Client: My target is a Sel1 repeat family protein from Jiella, possibly just one domain: MDIQGFLASVENGGAYVEADLLVDLGMRAALGRDGGVDLVSAHMYFNLADRKGAAGAAVYRQDVAQQMTRAEIVQALKAARHWLSLH

The starting binder is a nanobody, numbered sequentially along its chain: QVQLQESGGGLVQAGGSLRLSCAASGSTIRIYRMGWYRQAPGKQRELVAHSLTSIIVYYADSVKGRFTISRDNAKNTVYLQMNSLKPEDTAVYYCNADAARGPNAGLDYWGQGTQVTVSS

Structure prediction before any mutation:
């Protein structure tokens, strides 16, 4: 999709608005804006945002993973699968 | 457990630039949410910027587009690049480290502060 098509999709797209909301939720969790830092939730939200086409979400997901244990990453992946099974 | 030392403050004319540094010792900054706060005389300390990683960052609206927080994990140091400085930016700037996770999550560590004065 070219730049013009991407911009039109954003202007018309509930999907991109939803993906941007998931990026915002991931950023809030990663930075502890609404409580303590929650990297498992941050990873999950960035993963879900990436699946919905938010262009930078995969980079954010990989970035928080650098501070997570393998067990935490597995937990975040399971949470994303669970979320997708409910929606 | 982490000790923080700010440097780089000083006097600068409006429109100028400064770079503040916060050197950390006793622990790696990699495990902390790092932040810069500022406090002007007679005012409450306010958040300027947060950094969890090099790209997961937040800025107060008053500094967005002018200030950039960054970190260098190899040097265990956090920076605040301040451009297009205004007299309203005059304050003591404090570096903060907040444990991101683990048994010490939520504990804050603070530097002693560095004075930034912006003349008109």
């Amino acid at each position: 999709m070219d730049i013009q098509g991407f911009l039109a999709s954003v202007e018309n797209g509930g999907a991109y608005v939803e993906a941007d909301l998931l990026v915002d939720l991931g950023m809030r969790a990663a930075l502890g804006r609404d409580g303590g830092v929650d990297l498992v939730s941050a990873h999950m939200y960035f993963n879900l945002a990436d699946r919905k086409g938010a262009a930078g979400a995969a980079v954010y997901r990989q970035d928080v993973a650098q501070q997570m244990t393998r067990a935490e990453i597995v937990q975040a992946l399971k949470a994303a699968r669970h979320w997708l099974s409910l929606h | 457990q982490v000790q923080l030392q700010e440097s780089g403050g000083g006097l600068v004319q409006a429109g100028g630039s400064l770079r503040l540094s916060c050197a950390a010792s006793g622990s790696t900054i990699r495990i902390y949410r790092m932040g810069w706060y500022r406090q002007a005389p007679g005012k409450q300390r306010e958040l300027v910027a947060h950094s969890l990683t090099s790209i997961i960052v937040y800025y107060a609206d008053s500094v967005k587009g002018r200030f950039t927080i960054s970190r260098d994990n190899a040097k265990n140091t956090v920076y605040l690049q301040m451009n297009s400085l205004k007299p309203e930016d005059t304050a003591v700037y404090y570096c903060n480290a907040d444990a991101a996770r683990g048994p010490n999550a939520g504990l804050d560590y603070w530097g002693q502060g560095t004075q930034v004065t912006v003349s008109s």

Where does it sit?

Consultant: On a largely helical target surface, with hydrophobic residues such as Leu31 and Val37 and polar ones such as Asp63, Gln67 and Glu72. All structures and binding effects here are computed, not measured.

Client: The first variant pairs T28N in CDR1 with I55R in CDR2. Thr28 has no steady contact, while Ile55 lies against target Tyr60 and Asp63.

Consultant: Predicted affinity increases, making this the running best. Arg55 meets target Val59 and Tyr60 and forms a salt bridge with Asp63, though binder Tyr58 loses its hydrogen bond to target Arg33. Asn28 makes no steady contact, so the charge pairing is the likelier cause, although neither substitution is isolated.

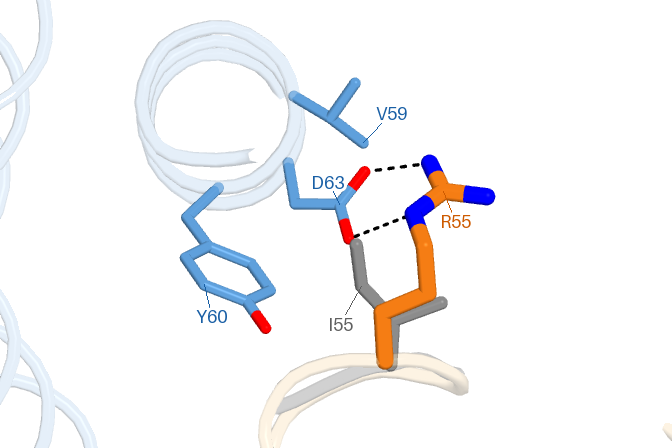
I55R beside target Val59, Tyr60 and Asp63, with the old side chain gray, the new one orange and the target blue. Here and below, any dashes link polar atoms that lie close in one sampled model; only those that persist from model to model count as bonds in the text.

Client: What about A105S in CDR3? Ala105 has no lasting contact with the target.

Consultant: The calculation strongly disfavors it and finds no reliable pose. The contacts do not explain why.

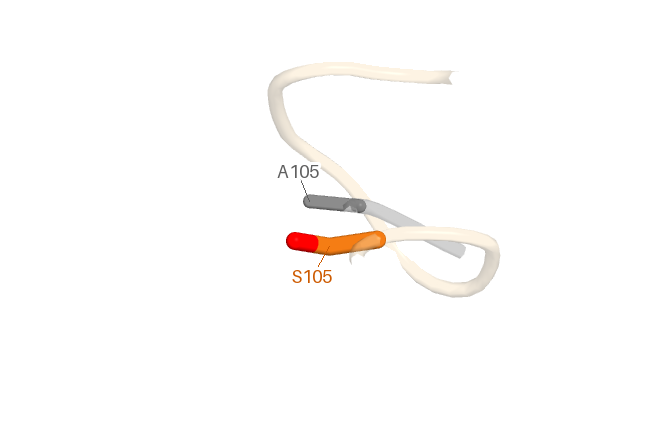
A105S overlaid on the earlier pose, with no target residue close enough to draw.

Client: And R55Y, replacing the arginine that touches target Val59 and Tyr60 and pairs with Asp63?

Consultant: Predicted affinity decreases sharply, and the placement becomes uncertain. Tyrosine cannot form the salt bridge, and its rigid ring may fit poorly here.

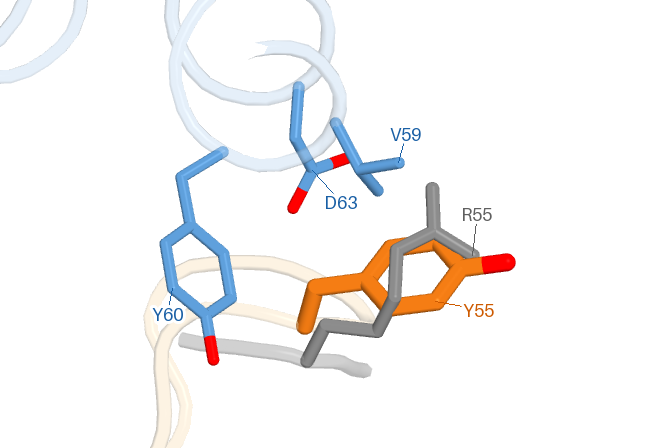
R55Y with target Val59, Tyr60 and Asp63.

Client: Tyr58 in CDR2 rests on target Arg33. What does Y58R do?

Consultant: The predicted effect is neutral, so the running best stands. Arg58 touches target Leu31 and hydrogen-bonds to the Gly32 backbone, but the nearby positive charge of target Arg33 may cancel that gain. Binder Ala100 also gains target Val37, while Arg55 loses Tyr60.

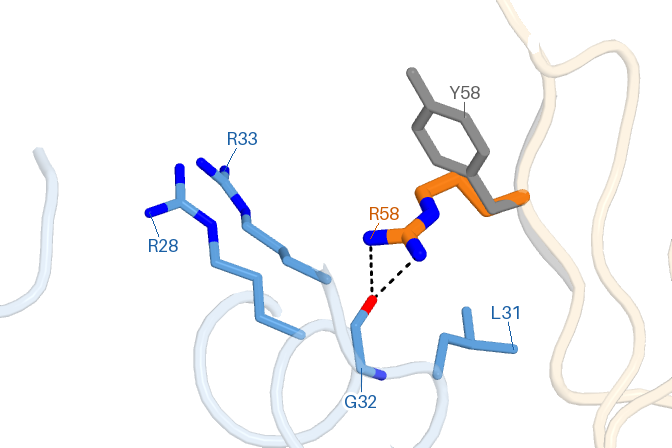
Y58R with target Arg28, Leu31, Gly32 and Arg33.

Client: Suppose L52I joins Y58N. Leu52 touches target Ala30 and Gln67, with a backbone hydrogen bond to the latter, and Tyr58 leans on target Arg33.

Consultant: The pair is predicted to destabilize the complex greatly, leaving no dependable pose. Isoleucine branches nearer the backbone and asparagine has less reach, so either could spoil the packing.

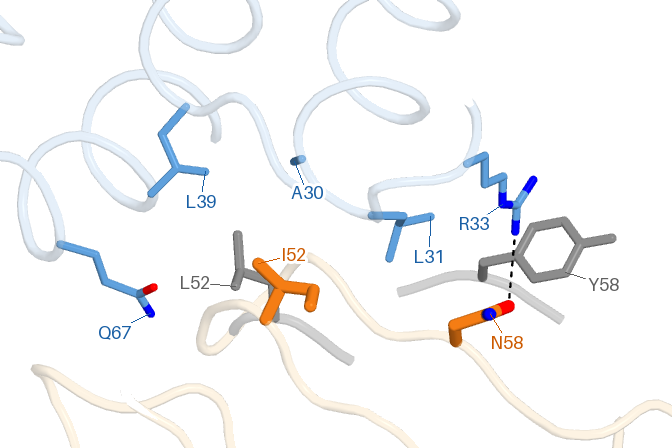
L52I and Y58N with target Ala30, Leu31, Arg33, Leu39 and Gln67.

Client: How about R55S with D98R? Arg55 has its salt bridge to target Asp63, and Asp98 in CDR3 has no steady partner.

Consultant: Predicted affinity holds level, and neither is kept. Ser55 touches target Tyr60 and hydrogen-bonds to Asp63, while Arg98 bonds to the target's Gly35 backbone. Binder Ala100 gains Val37, and Arg101 loses its packing against Gln67. The new contacts may compensate for the lost salt bridge.

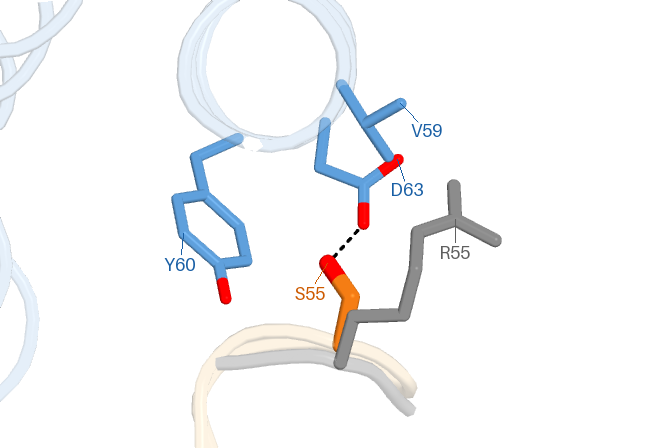
R55S with target Val59, Tyr60 and Asp63.

Client: Consider R55W with I56Y. Arg55 pairs with target Asp63, and Ile56 nestles among target Met27, Ala30, Leu31, Phe46 and Tyr60.

Consultant: The predicted effect is strongly negative, with no trustworthy arrangement. Two large rings may crowd a patch that accommodates isoleucine, and the salt bridge is forfeited too.

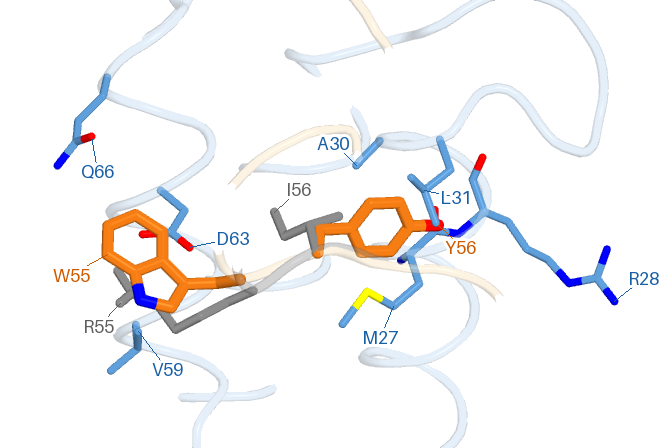
R55W and I56Y overlaid on the earlier pose, near target Met27, Ala30, Leu31, Val59 and Asp63.

Client: And S51I with R101K? Ser51 in CDR2 grazes target Leu31. Arg101 in CDR3 touches target Gln67, hydrogen-bonds to its backbone and pairs with Glu72.

Consultant: This variant is heavily disfavored by the calculation, and its pose is unresolved. Lysine preserves the charge, so I suspect the added bulk at 51, without being able to separate the two.

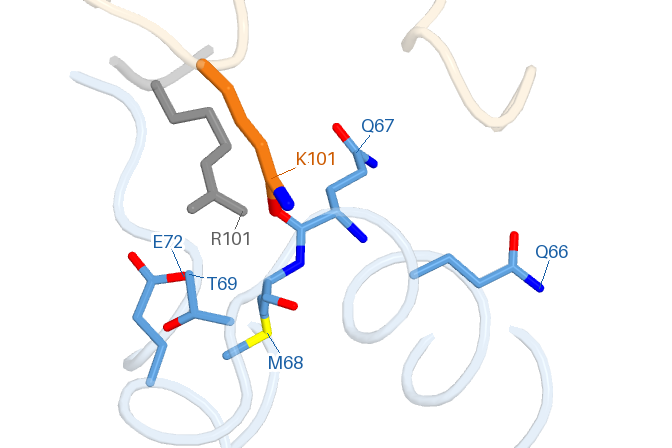
R101K with target Gln66, Gln67, Met68, Thr69 and Glu72.

Client: The binder's own Arg33, in CDR1, touches target Leu31 and Val37 and hydrogen-bonds to the Leu31 backbone. What happens with R33N?

Consultant: Predicted affinity decreases steeply, and no clear pose emerges. Asparagine is probably too short to supply both the packing and the hydrogen bond.

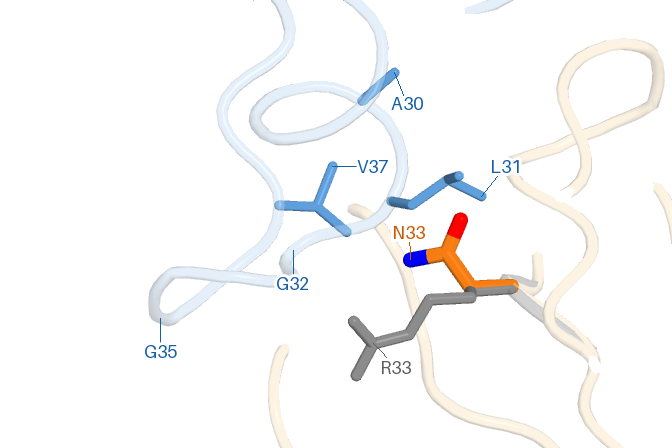
R33N overlaid on the earlier pose, near target Ala30, Leu31, Gly32, Gly35 and Val37.

Client: What of Y58F, at the tyrosine lying against target Arg33?

Consultant: The predicted effect is negative. Phe58 still meets target Arg33, and binder Arg101 shifts its packing from Gln67 to Leu39. A polar tip, which tyrosine and arginine both offer, may help here, but Tyr58 has no steady hydrogen bond in the running best, so that is tentative.

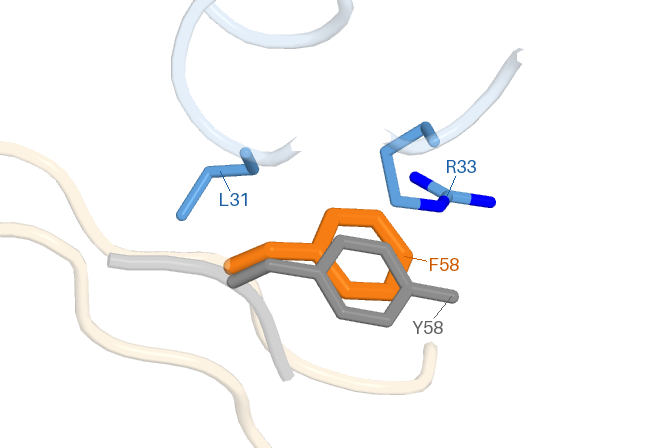
Y58F with target Leu31 and Arg33.

Client: Now R55S with D98E, replacing the partner of target Asp63 and an aspartate without steady contacts?

Consultant: The calculation strongly disfavors them and cannot place the binder reliably. This differs from the neutral R55S variant only at 98, so alongside Ser55, arginine is predicted to suit that position much better than glutamate. Perhaps nothing now offsets the missing salt bridge.

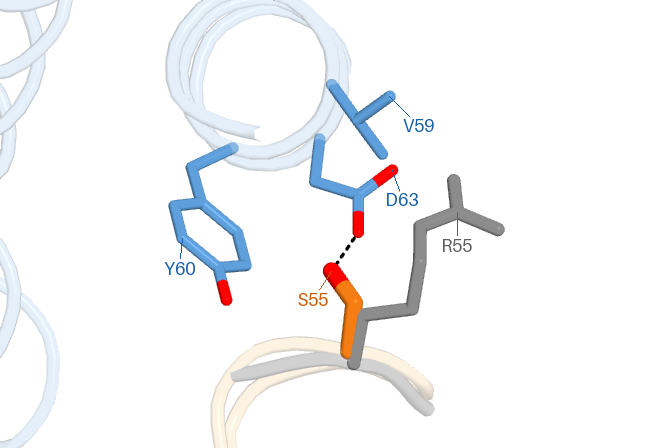
R55S with target Val59, Tyr60 and Asp63.

Client: Take I31R, L52I, T53L and V57T together. Binder Ile31 has no steady contact, Leu52 meets target Ala30 and Gln67, Thr53 hydrogen-bonds to target Asp63, and Val57 brushes target Leu31.

Consultant: They are predicted to destabilize the complex severely, with no credible pose. Leu53 lacks the hydroxyl that suits Asp63, and L52I recurs from another disfavored variant, but the cause cannot be assigned.

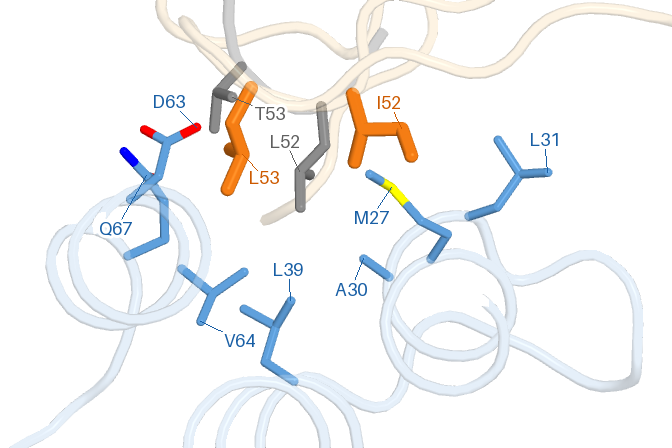
L52I and T53L with target Met27, Ala30, Leu31, Asp63, Val64 and Gln67.

Client: What about S51G alone, where serine only skims target Leu31?

Consultant: It is favored by the calculation and becomes the running best. Gly51 has just as little contact, but neighboring His50 now rests against target Leu31. Removing the side chain may let this stretch settle closer.

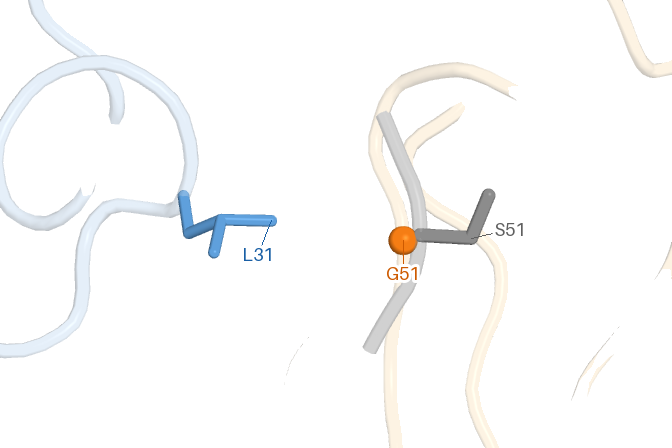
S51G with target Leu31.

Client: How do N28T, R55G, A105S and L107P fare? Of the old residues, only Arg55 steadily touches the target, at Val59, Tyr60 and Asp63.

Consultant: Predicted affinity decreases greatly, and the pose is uncertain. Glycine gives up the side-chain contacts at 55, and proline could distort CDR3, though their effects are entangled with the others.

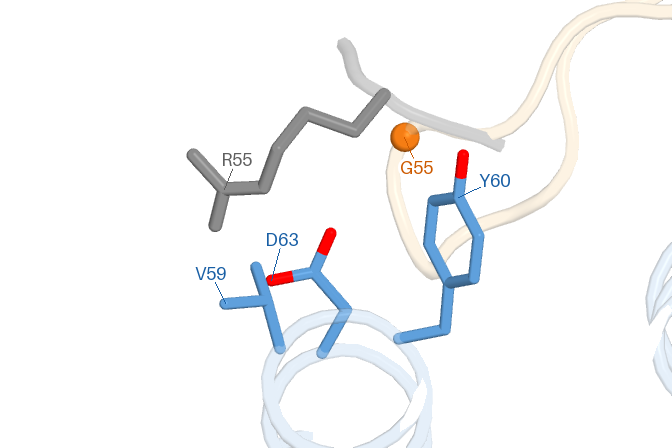
R55G overlaid on the earlier pose, near target Val59, Tyr60 and Asp63.

Client: And R33L with G51R? Binder Arg33 touches target Leu31 and bonds to its backbone, while Gly51 makes only glancing contact there.

Consultant: The predicted effect is very negative, with no settled placement. Leucine's side chain cannot make that hydrogen bond, and arginine may be too large for position 51.

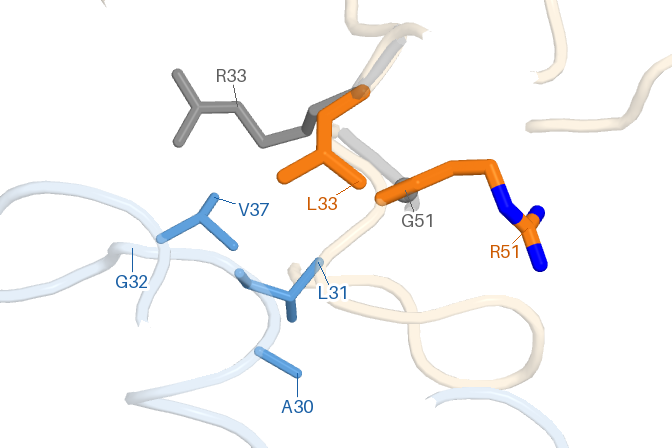
R33L and G51R overlaid on the earlier pose, near target Ala30, Leu31, Gly32 and Val37.

Client: Consider G51S, T53I, R55K and R101Y. Gly51 grazes target Leu31, Thr53 and Arg55 engage Asp63, and Arg101 bonds to Gln67 and Glu72.

Consultant: The calculation disfavors this by a wide margin and yields no firm pose. It undoes the favored glycine and removes both a hydroxyl facing Asp63 and a charge facing Glu72, any of which could contribute.

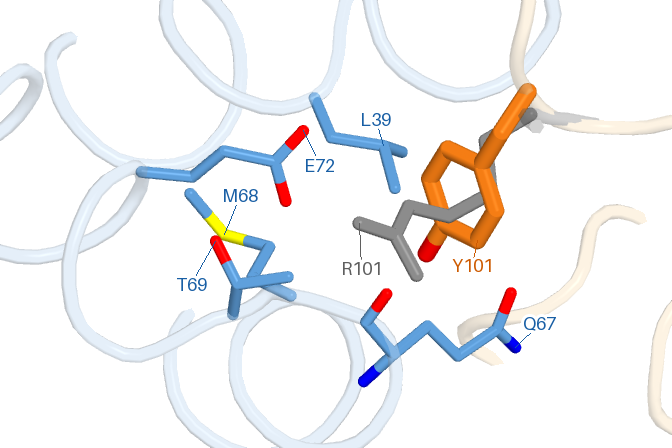
R101Y overlaid on the earlier pose, near target Leu39, Gln67, Met68, Thr69 and Glu72.

Client: What about H50M, D98L, R101K and A105S? His50 touches target Leu31, Arg101 bonds to target Gln67 and Glu72, and Asp98 and Ala105 lack steady contacts.

Consultant: They are predicted to stabilize the complex greatly, and all four enter the running best. Met50 spans target Leu31 and Arg33, while Leu98 and binder Ala100 meet Val37. Lys101 keeps both polar bonds and adds Leu39. Broader hydrophobic packing is a plausible cause, though no substitution is isolated. Ser105 still has no steady contact, so its earlier penalty seems to depend on context.

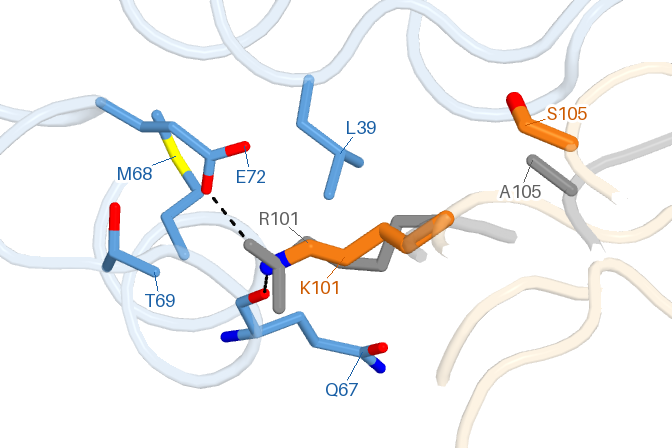
R101K and A105S with target Leu39, Gln67, Met68, Thr69 and Glu72.

Client: And the reversal K101R, given that Lys101 engages target Leu39, Gln67 and Glu72?

Consultant: Predicted affinity is essentially unchanged, so lysine stays. Arg101 retains only the bond to the Gln67 backbone, and binder Met50 loses target Arg33. Lysine itself therefore seems not to explain the preceding gain, and the Glu72 salt bridge looks dispensable here.

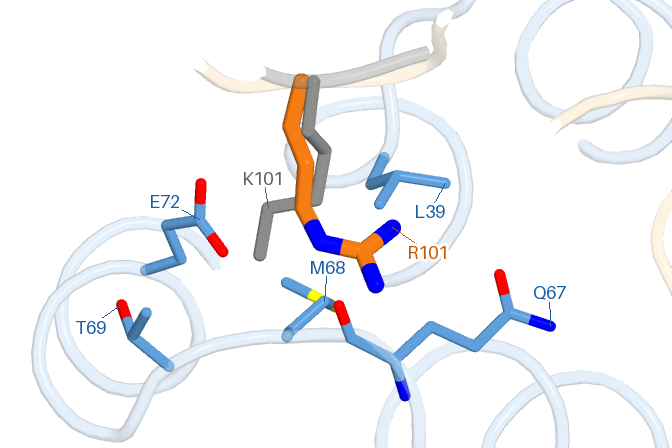
K101R with target Leu39, Gln67, Met68, Thr69 and Glu72.

Client: What does G51D do, at the glycine just brushing target Leu31?

Consultant: Predicted affinity decreases sharply. The pose shifts, Asp51 finds no steady partner, binder Arg33 loses its hold on target Leu31, and Met50 leaves target Arg33. A charged side chain probably fits badly so near this hydrophobic patch.

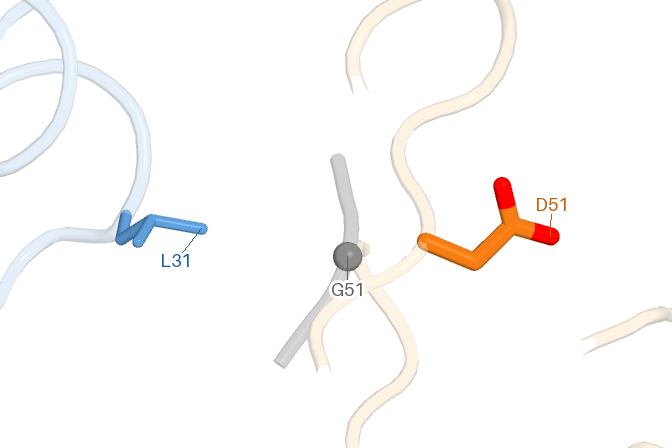
G51D with target Leu31.

Client: Which design comes out best overall?

Consultant: The one carrying T28N, H50M, S51G, I55R, D98L, R101K and A105S. It has a confidently modelled interface and much higher predicted affinity than the start: QVQLQESGGGLVQAGGSLRLSCAASGSNIRIYRMGWYRQAPGKQRELVAMGLTSRIVYYADSVKGRFTISRDNAKNTVYLQMNSLKPEDTAVYYCNALAAKGPNSGLDYWGQGTQVTVSS

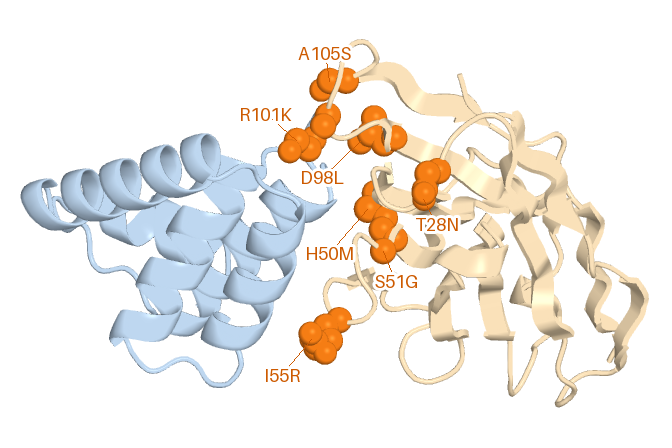
The final complex, with the target pale blue, the binder pale orange and the side chains that differ from the start as orange spheres.

Client: So what does this target want from a binder?

Consultant: The predictions favor hydrophobic cover over the target's Met27, Ala30, Leu31 and Val37, supplied by binder Met50, Leu52, Ile56, Leu98 and Ala100. They favor a long hydrogen-bond donor, binder Arg33, reaching the Leu31 backbone, and glycine at 51. Around that core, Thr53 and Arg55 provide a hydroxyl and a positive charge for target Asp63, tyrosine or arginine suits 58 beside target Arg33, and lysine or arginine at 101 reaches the Gln67 backbone.

They disfavor aspartate at 51, asparagine at 33, tyrosine at 55 and phenylalanine at 58. Bulk at 51 or 56, isoleucine at 52 and losing the hydroxyl at 53 also look worth avoiding, though that evidence comes only from combined substitutions.